# Design review: an antibody Fv against diphthamide biosynthesis protein 3

The binder covered a surface of *Neurospora crassa* diphthamide biosynthesis protein 3 centred on a turn rich in proline and cysteine, with a second cysteine-bearing loop alongside and charged residues around the edge.

Target sequence: MSDEEYSIYDEVEIEDMTYDPALQTYSYPCPCGDKFEIALADLQDGQDIAVCPSCSLMVRVIFEVDNLPKAPDAAASIAVSA

Starting design: VH: QVQLQESGPGLVKPSETLSLTCTVSGFSINDGFWHWVRQAPGKGLEWLGVIFLEIYVNYNTPFTSRLTISVDTSKNQFSLKLSSVTAADTAVYYCARSEKTWFDHWGQGTLVTVSS VL: EIVLTQSPDFQSVTPKEKVTITCRASQSVSKWLHWYQQKPDQSPKLLIKHATELVSGIPSRFSGSGSGTDFTLTINSLEAEDAATYYCQQNYSSPYTFGQGTKLEIK

Modelled complex:
């Protein structure tokens, strides 16, 4: 019922986030100047909390799992720099 | 209703420290991100930095060595100190709040003149 | 740092004309661009948020468009009270930056 009642700063629609296909990561501007981040794999796994690495604020991402990108588009964008 | 009010000396001598305080009323300083923005006479707006709670600050790059932003939660205030000022630091200084991705509240601004 | 370049720097306009102000970002800011109006001796006032969203209480003659790097503020049928300086501002990436401003005057 209320098992995930962490201090959520805001809820954001996934359509308002920026997706980086190379990193397979969604991001959203944080008011602190950094970005909230969540990996596609975590969203696919049912996680919905994006965290700002600088100020530790958390937002809940509003999304439908069936609408997430499929692997072929993400694979085409894989960077080799690692 | 939220109100922001800048206060501090309007005249500062070159090489000294400019010090301003923003008093926040109608809202807790713990709710939001608190910014300083300045505007030189006849010029545009320049973001100086942001503070969140007492734990996170982010300064615009040219100011990282001279600027300190701090919070006094017991007085519901946040402050700016800018060291080693020159005439180029003469400006109207605004405090501002953001909760989301824009500045939703501004102080009325206070002119600070750097002169001998 | 993301530089916002506005055009024009200054424009003298006749009431009821359409005015277009542009803002170009040096790199994509997605939709995280906002427009402010500032009248002499006043604080900036938010007009448009997220590139296109008109703020409640702002007259419908104001509109915004664009995303990524190219943004436009439009005033359809200028009123005398619209004489002011207009700024775009991005908060996509720190440091937050403003355009240099566009001053509108009434002929």
């Amino acid at each position: 019922m209320s098992d995930e009642e962490y201090s959520i700063y805001d809820e954001v629609e996934i359509e308002d986030m920026t997706y980086d296909p190379a990193l397979q990561t969604y991001s959203y501007p944080c008011p602190c100047g950094d970005k909230f981040e969540i990996a596609l794999a975590d969203l696919q796994d049912g996680q919905d909390i994006a965290v700002c690495p600088s100020c530790s604020l958390m937002v809940r991402v509003i999304f439908e799992v069936d609408n997430l990108p499929k692997a072929p588009d993400a694979a085409a964008s894989i960077a080799v720099s690692a | 209703q939220v109100q922001l009010q800048e206060s501090g000396p309007g005249l500062v001598k070159p090489s000294e420290t400019l010090s301003l305080t923003c008093t926040v009323s109608g809202f807790s300083i713990n709710d939001g991100f608190w910014h300083w923005v300045r505007q030189a006479p006849g010029k545009g707006l320049e973001w100086l930095g942001v503070i969140f709670l007492e734990i996170y600050v982010n300064y615009n790059t040219p100011f990282t060595s001279r600027l300190t932003i701090s919070v006094d939660t017991s007085k519901n205030q946040f402050s700016l100190k800018l060291s080693s000022v020159t005439a180029a630091d003469t400006a109207v200084y605004y405090c501002a709040r953001s909760e989301k991705t824009w500045f939703d509240h501004w102080g009325q601004g206070t002119l600070v003149t750097v002169s001998s | 740092e993301i530089v916002l370049t506005q055009s024009p720097d200054f424009q003298s306009v006749t009431p009821k004309e359409k005015v277009t102000i542009t803002c170009r970002a040096s790199q994509s800011v997605s939709k995280w661009l906002h427009w402010y109006q500032q009248k002499p001796d006043q604080s900036p006032k938010l007009l448009i948020k997220h590139a296109t969203e008109l703020v409640s209480g702002i007259p419908s003659r104001f509109s915004g468009s664009g995303s990524g790097t190219d943004f436009t503020l439009t005033i359809n049928s200028l009123e005398a009270e619209d004489a002011a300086t207009y700024y775009c501002q991005q908060n996509y990436s720190s440091p937050y930056t403003f355009g240099q401003g566009t001053k509108l005057e009434i002929k």

All structures and outcomes were computed rather than measured, with a model's score for the interface standing in for binding. H: and L: mark the binder's heavy and light chains, and target residues have no prefix. Numbering is sequential along each chain.

At the start, H:F33, H:F52 and H:Y56 together covered Y9, P31, C32, S54, C55 and L57. L:W32 lay against D16, Y28 and P29, while L:Y96 hydrogen-bonded to the backbone of the turn. Salt bridges joined H:K100 to D10 and L:K31 to D16. Each step was compared with the baseline, the best design up to that point.

## Step 1: H:N58K + L:W32D

H:N58K + L:W32D came out behind in the prediction and was dropped. In CDR-H2, lysine moved the hydrogen bond from the backbone of C32 to that of G33. In CDR-L1, aspartate hardly reached Y28 and P29, and neighbouring L:K31 lost its salt bridge. Replacing an aromatic ring with an acid near D16 was plausibly costly, though neither mutation was tested alone.

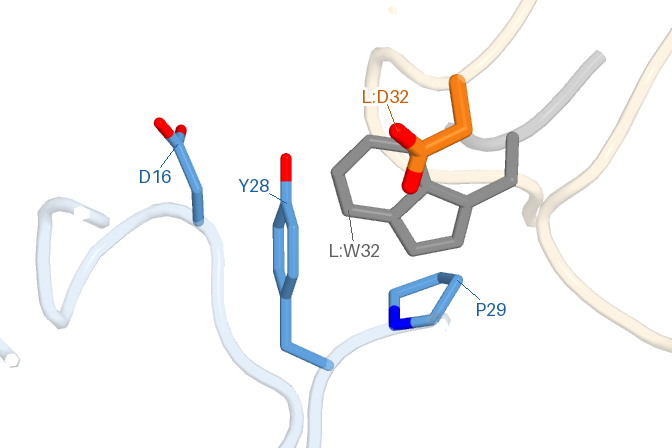
L:W32D is shown with the old side chain in gray, the new one in orange, and target residues D16, Y28 and P29 in blue. Each close-up shows one of several predicted models, with close polar atoms joined by dashes; the description keeps to bonds found in a majority of the models.

## Step 2: L:W32F

With L:W32F, predicted binding was much stronger, and this design became the baseline. Phenylalanine stayed against Y28 and P29 but gave up the contact with D16, while L:Y92 gained a hydrogen bond to T18. The smaller ring probably fitted this nonpolar patch without crowding its polar border.

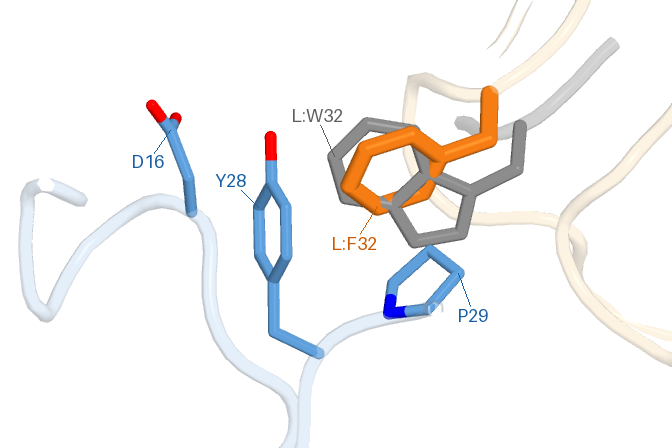
L:W32F is shown beside target residues D16, Y28 and P29.

## Step 3: H:E99I + H:K100L + L:H50W

H:E99I + H:K100L + L:H50W was far inferior by the score and was discarded. In CDR-H3, isoleucine kept the backbone hydrogen bond to Y9 and added packing there, while leucine exchanged the D10 salt bridge for contact with D10 and Y28. The CDR-L2 tryptophan only grazed Y28, as histidine had. Elsewhere, H:F52 left C55 and L:Y92 lost its bond to T18, so the added packing may have displaced more useful contacts.

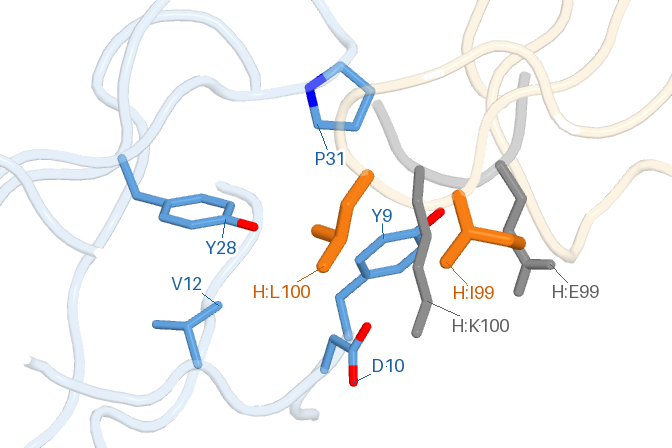
H:K100L and H:E99I appear with target residues Y9, D10, V12, Y28 and P31.

## Step 4: H:K100F + L:S93D

H:K100F + L:S93D gave a much poorer predicted binder, so the baseline stood. Phenylalanine gave up the D10 salt bridge and reached in among Y9, V12, Y28, P31, F36 and V59. In CDR-L3, aspartate turned a marginal contact with K35 into a salt bridge. However, the hydrogen bonds from H:N58 to C32 and L:Y92 to T18 disappeared. The deep placement of the ring may have shifted the rest of the interface.

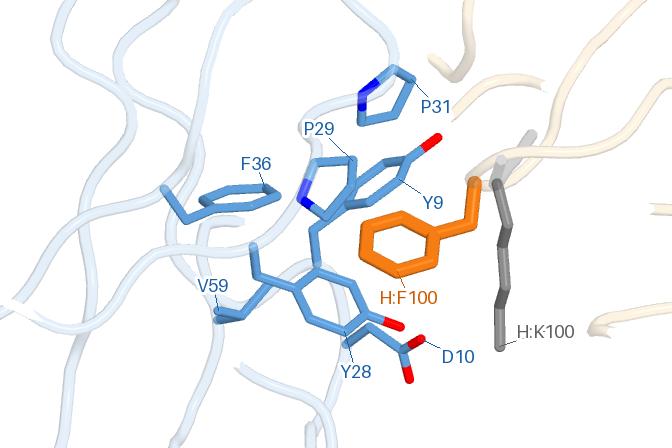
H:K100F is drawn among target residues Y9, D10, Y28, P29, P31, F36 and V59.

## Step 5: H:V50I + H:E99L

H:V50I + H:E99L was predicted to be deleterious and was not kept. Isoleucine touched C32 as valine had, and leucine preserved the bond to Y9, which used the binder's backbone. Neither gained a partner, while nearby H:F52 lost C55, H:Y56 lost S54, and the C32 hydrogen bond passed from H:N58 to H:Y56. CDR-H2 may have been seated less well.

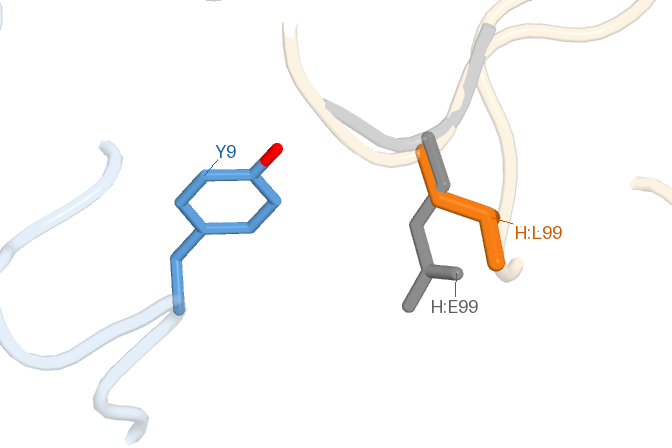
H:E99L is shown next to target residue Y9.

## Step 6: H:T101R + L:Y96W

Predicted binding was much weaker with H:T101R + L:Y96W, which was set aside. Where threonine had only brushed P29, arginine lay against Y28, P29 and P31 and bonded to the P29 backbone. Tryptophan contacted P31 and G33 without tyrosine's hydrogen bonds. Contacts from H:F52 to C55 and L:Y92 to T18 were lost, suggesting too much bulk around the central turn.

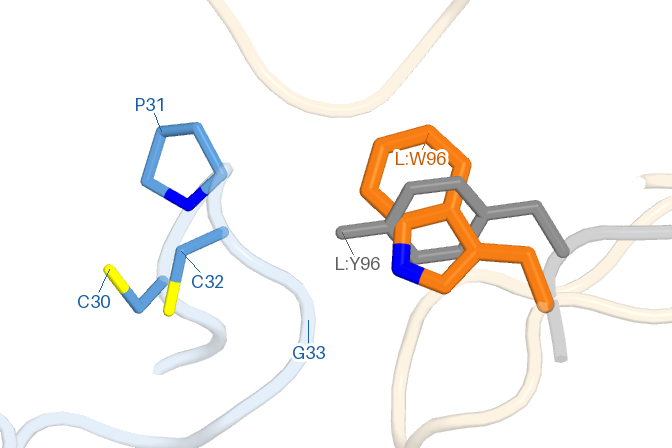
L:Y96W faces target residues C30, P31, C32 and G33.

## Step 7: L:Y96R

L:Y96R was inferior by the score, leaving the baseline unchanged. Tyrosine had bonded to the backbone of C30, P31 and G33, whereas arginine kept only the P31 bond and no longer rested on G33. H:F52 also lost C55. A flexible, charged chain probably suited the exposed glycine backbone less well than a flat ring.

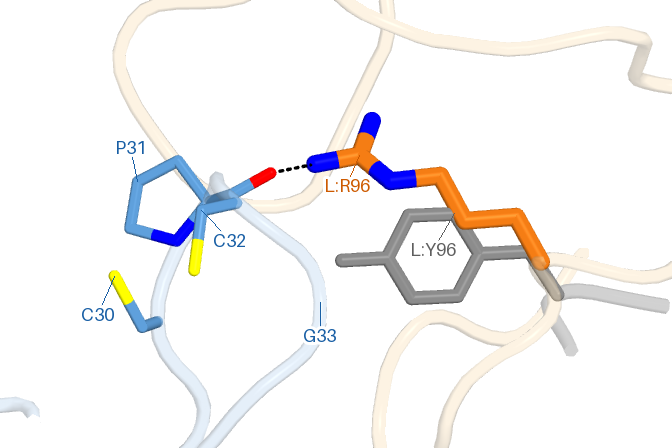
L:Y96R is drawn with target residues C30 through G33.

## Step 8: L:K31Y + L:Y92L + L:S94L

L:K31Y + L:Y92L + L:S94L came out far behind in the prediction and was dropped. L:Y31 replaced the D16 salt bridge with a hydrogen bond. L:L92 kept the backbone bond to K35 and touched P29 but had no hydroxyl for T18, while L:L94 sat on G33 as serine had. The lost polar pairings were likely costs, although their shares could not be separated.

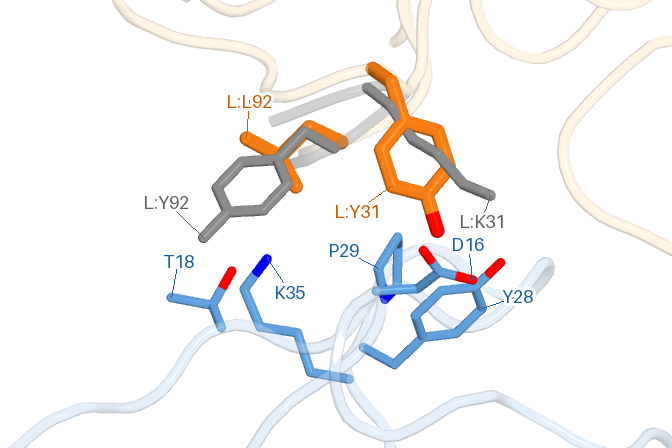
L:Y92L and L:K31Y appear with target residues D16, T18, Y28, P29 and K35.

## Step 9: H:D31T + H:E54G + H:T101W

H:D31T + H:E54G + H:T101W was predicted to be strongly deleterious and was discarded. The first two positions made no consistent target contact before or after. Tryptophan went well beyond threonine's slight touch on P29, covering Y9, Y28, P29 and P31, but both H:F33 and H:F52 came away from L57. The large ring may have propped the interface open, or glycine may have loosened CDR-H2.

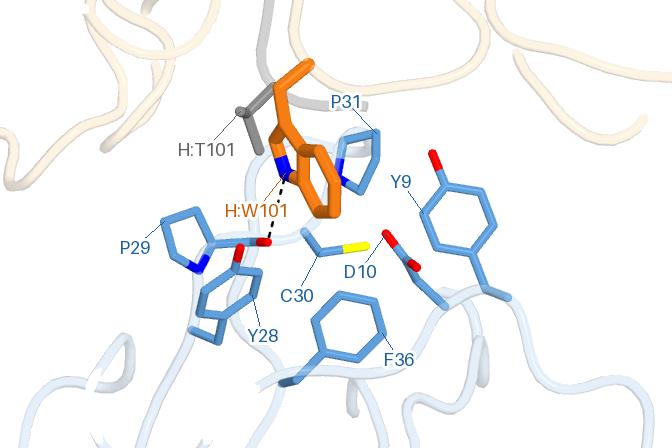
H:T101W is shown among target residues Y9, D10, Y28 through P31, and F36.

## Step 10: H:N58S + L:Y92M

H:N58S + L:Y92M made a far poorer predicted binder and was not carried forward. The shorter serine lost the hydrogen bond to C32. Methionine retained the backbone bond to K35 but not the bond to T18, and CDR-H2 contacts with S54 and C55 also lapsed. Together with step 8, this hinted that L:Y92 mattered, though neither step isolated it.

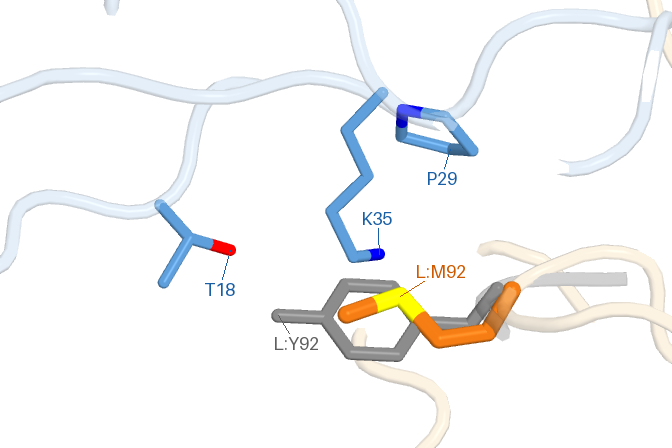
L:Y92M is shown near target residues T18, P29 and K35.

## Step 11: L:K31H

With L:K31H, predicted binding was weaker, and lysine was retained. Histidine still touched D16 but formed no salt bridge, and a new bond from H:N58 to G33 did not make up the difference. Since histidine is mostly uncharged at neutral pH, the result suggested that D16 was best met by a positive charge.

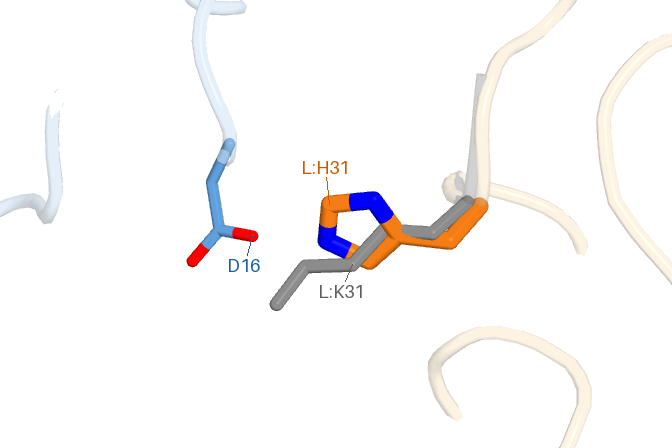
L:K31H is drawn opposite target residue D16.

## Step 12: H:Y56H + L:S93D

H:Y56H + L:S93D came out ahead in the prediction and became the baseline. Histidine lay against C32 and S54, where tyrosine had met S54 and C55. Aspartate again formed the K35 salt bridge that serine could not. These changes apparently outweighed the lost bonds from H:N58 to C32 and L:Y96 to P31. The gain belonged to the pair, as the same salt bridge had not rescued step 4.

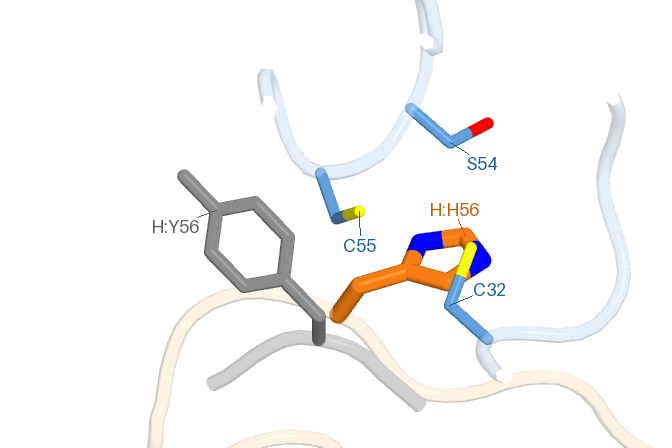
H:Y56H appears beside target residues C32, S54 and C55.

## Step 13: H:K100F + L:Y96F

H:K100F + L:Y96F was predicted to be neutral and was not adopted. H:F100 traded the salt bridge for packing against D10, without the deep reach seen in step 4. L:F96 stayed on G33 but lost the hydrogen bonds to C30 and G33, while H:N58 regained its bond to C32. In this combination, both the lysine's charge and the tyrosine's hydroxyl seemed dispensable.

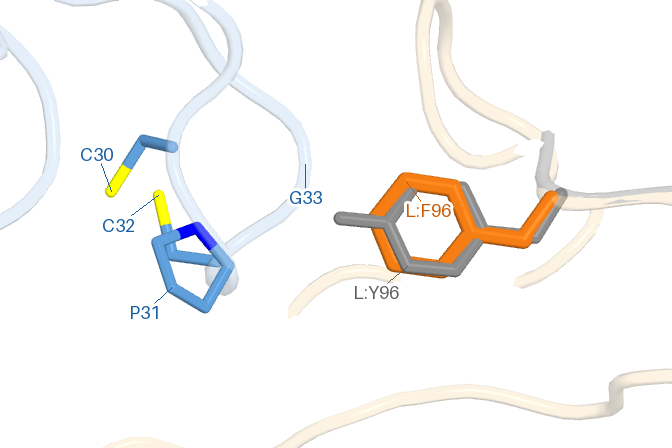
L:Y96F is shown against target residues C30, P31, C32 and G33.

## Step 14: H:K100F + H:F103I + L:Y96F

H:K100F + H:F103I + L:Y96F was superior by the score and became the baseline. The new phenylalanines made the same trades as in step 13, except that H:F100 also touched Y9. Only H:F103I distinguished the two designs, yet neither side chain there had a lasting target contact. Its benefit was presumably indirect, perhaps through repacking at the base of CDR-H3.

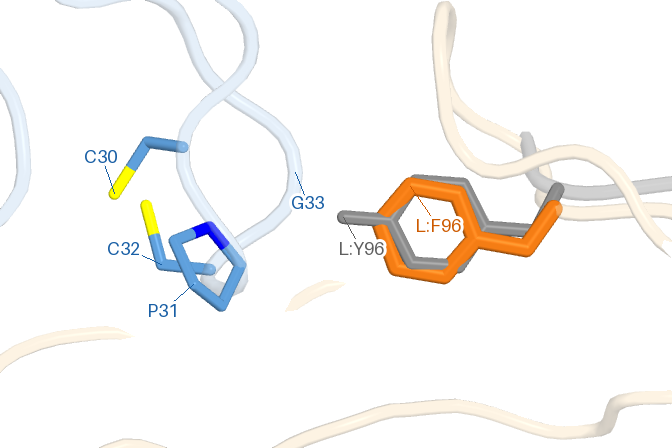
L:Y96F is drawn alongside target residues C30 through G33.

## The final design

The design from step 14 was the best overall and a far better predicted binder than the start, with a confidently modelled interface. It carried H:Y56H + H:K100F + H:F103I + L:W32F + L:S93D + L:Y96F.

Final sequence: VH: QVQLQESGPGLVKPSETLSLTCTVSGFSINDGFWHWVRQAPGKGLEWLGVIFLEIHVNYNTPFTSRLTISVDTSKNQFSLKLSSVTAADTAVYYCARSEFTWIDHWGQGTLVTVSS VL: EIVLTQSPDFQSVTPKEKVTITCRASQSVSKFLHWYQQKPDQSPKLLIKHATELVSGIPSRFSGSGSGTDFTLTINSLEAEDAATYYCQQNYDSPFTFGQGTKLEIK

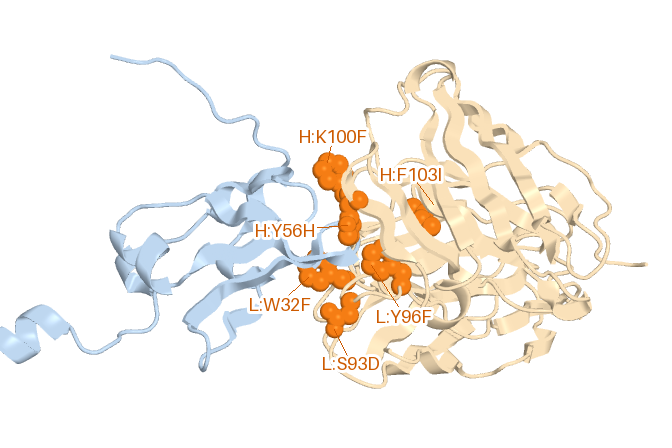
The whole final complex is shown with the target in pale blue, the binder in pale orange, and side chains that differ from the start as orange spheres.

## What the predictions favored

The predictions favored compact aromatic rings around the turn and its neighbouring loop: H:F33 on Y9, P31, C32 and L57, H:F52 on C55 and L57, H:H56 on C32 and S54, and phenylalanine or tyrosine at L:96 over G33. The clearest single preference was for L:F32 on Y28 and P29. Phenylalanine at H:100 did best against Y9 and D10, accompanied by H:I103 and L:F96.

Around the edge, they favored matched polar partners: L:K31 for D16 and, on less direct evidence, L:Y92 for T18 and L:D93 for K35.

They argued against histidine at L:31 and arginine at L:96. Combinations with an acid at L:32, bulk at H:101, tryptophan at L:96, or aliphatic replacements at H:99 or L:92 also fell behind. Extra packing often failed to pay when contacts with T18, C55 or L57 were lost along with it.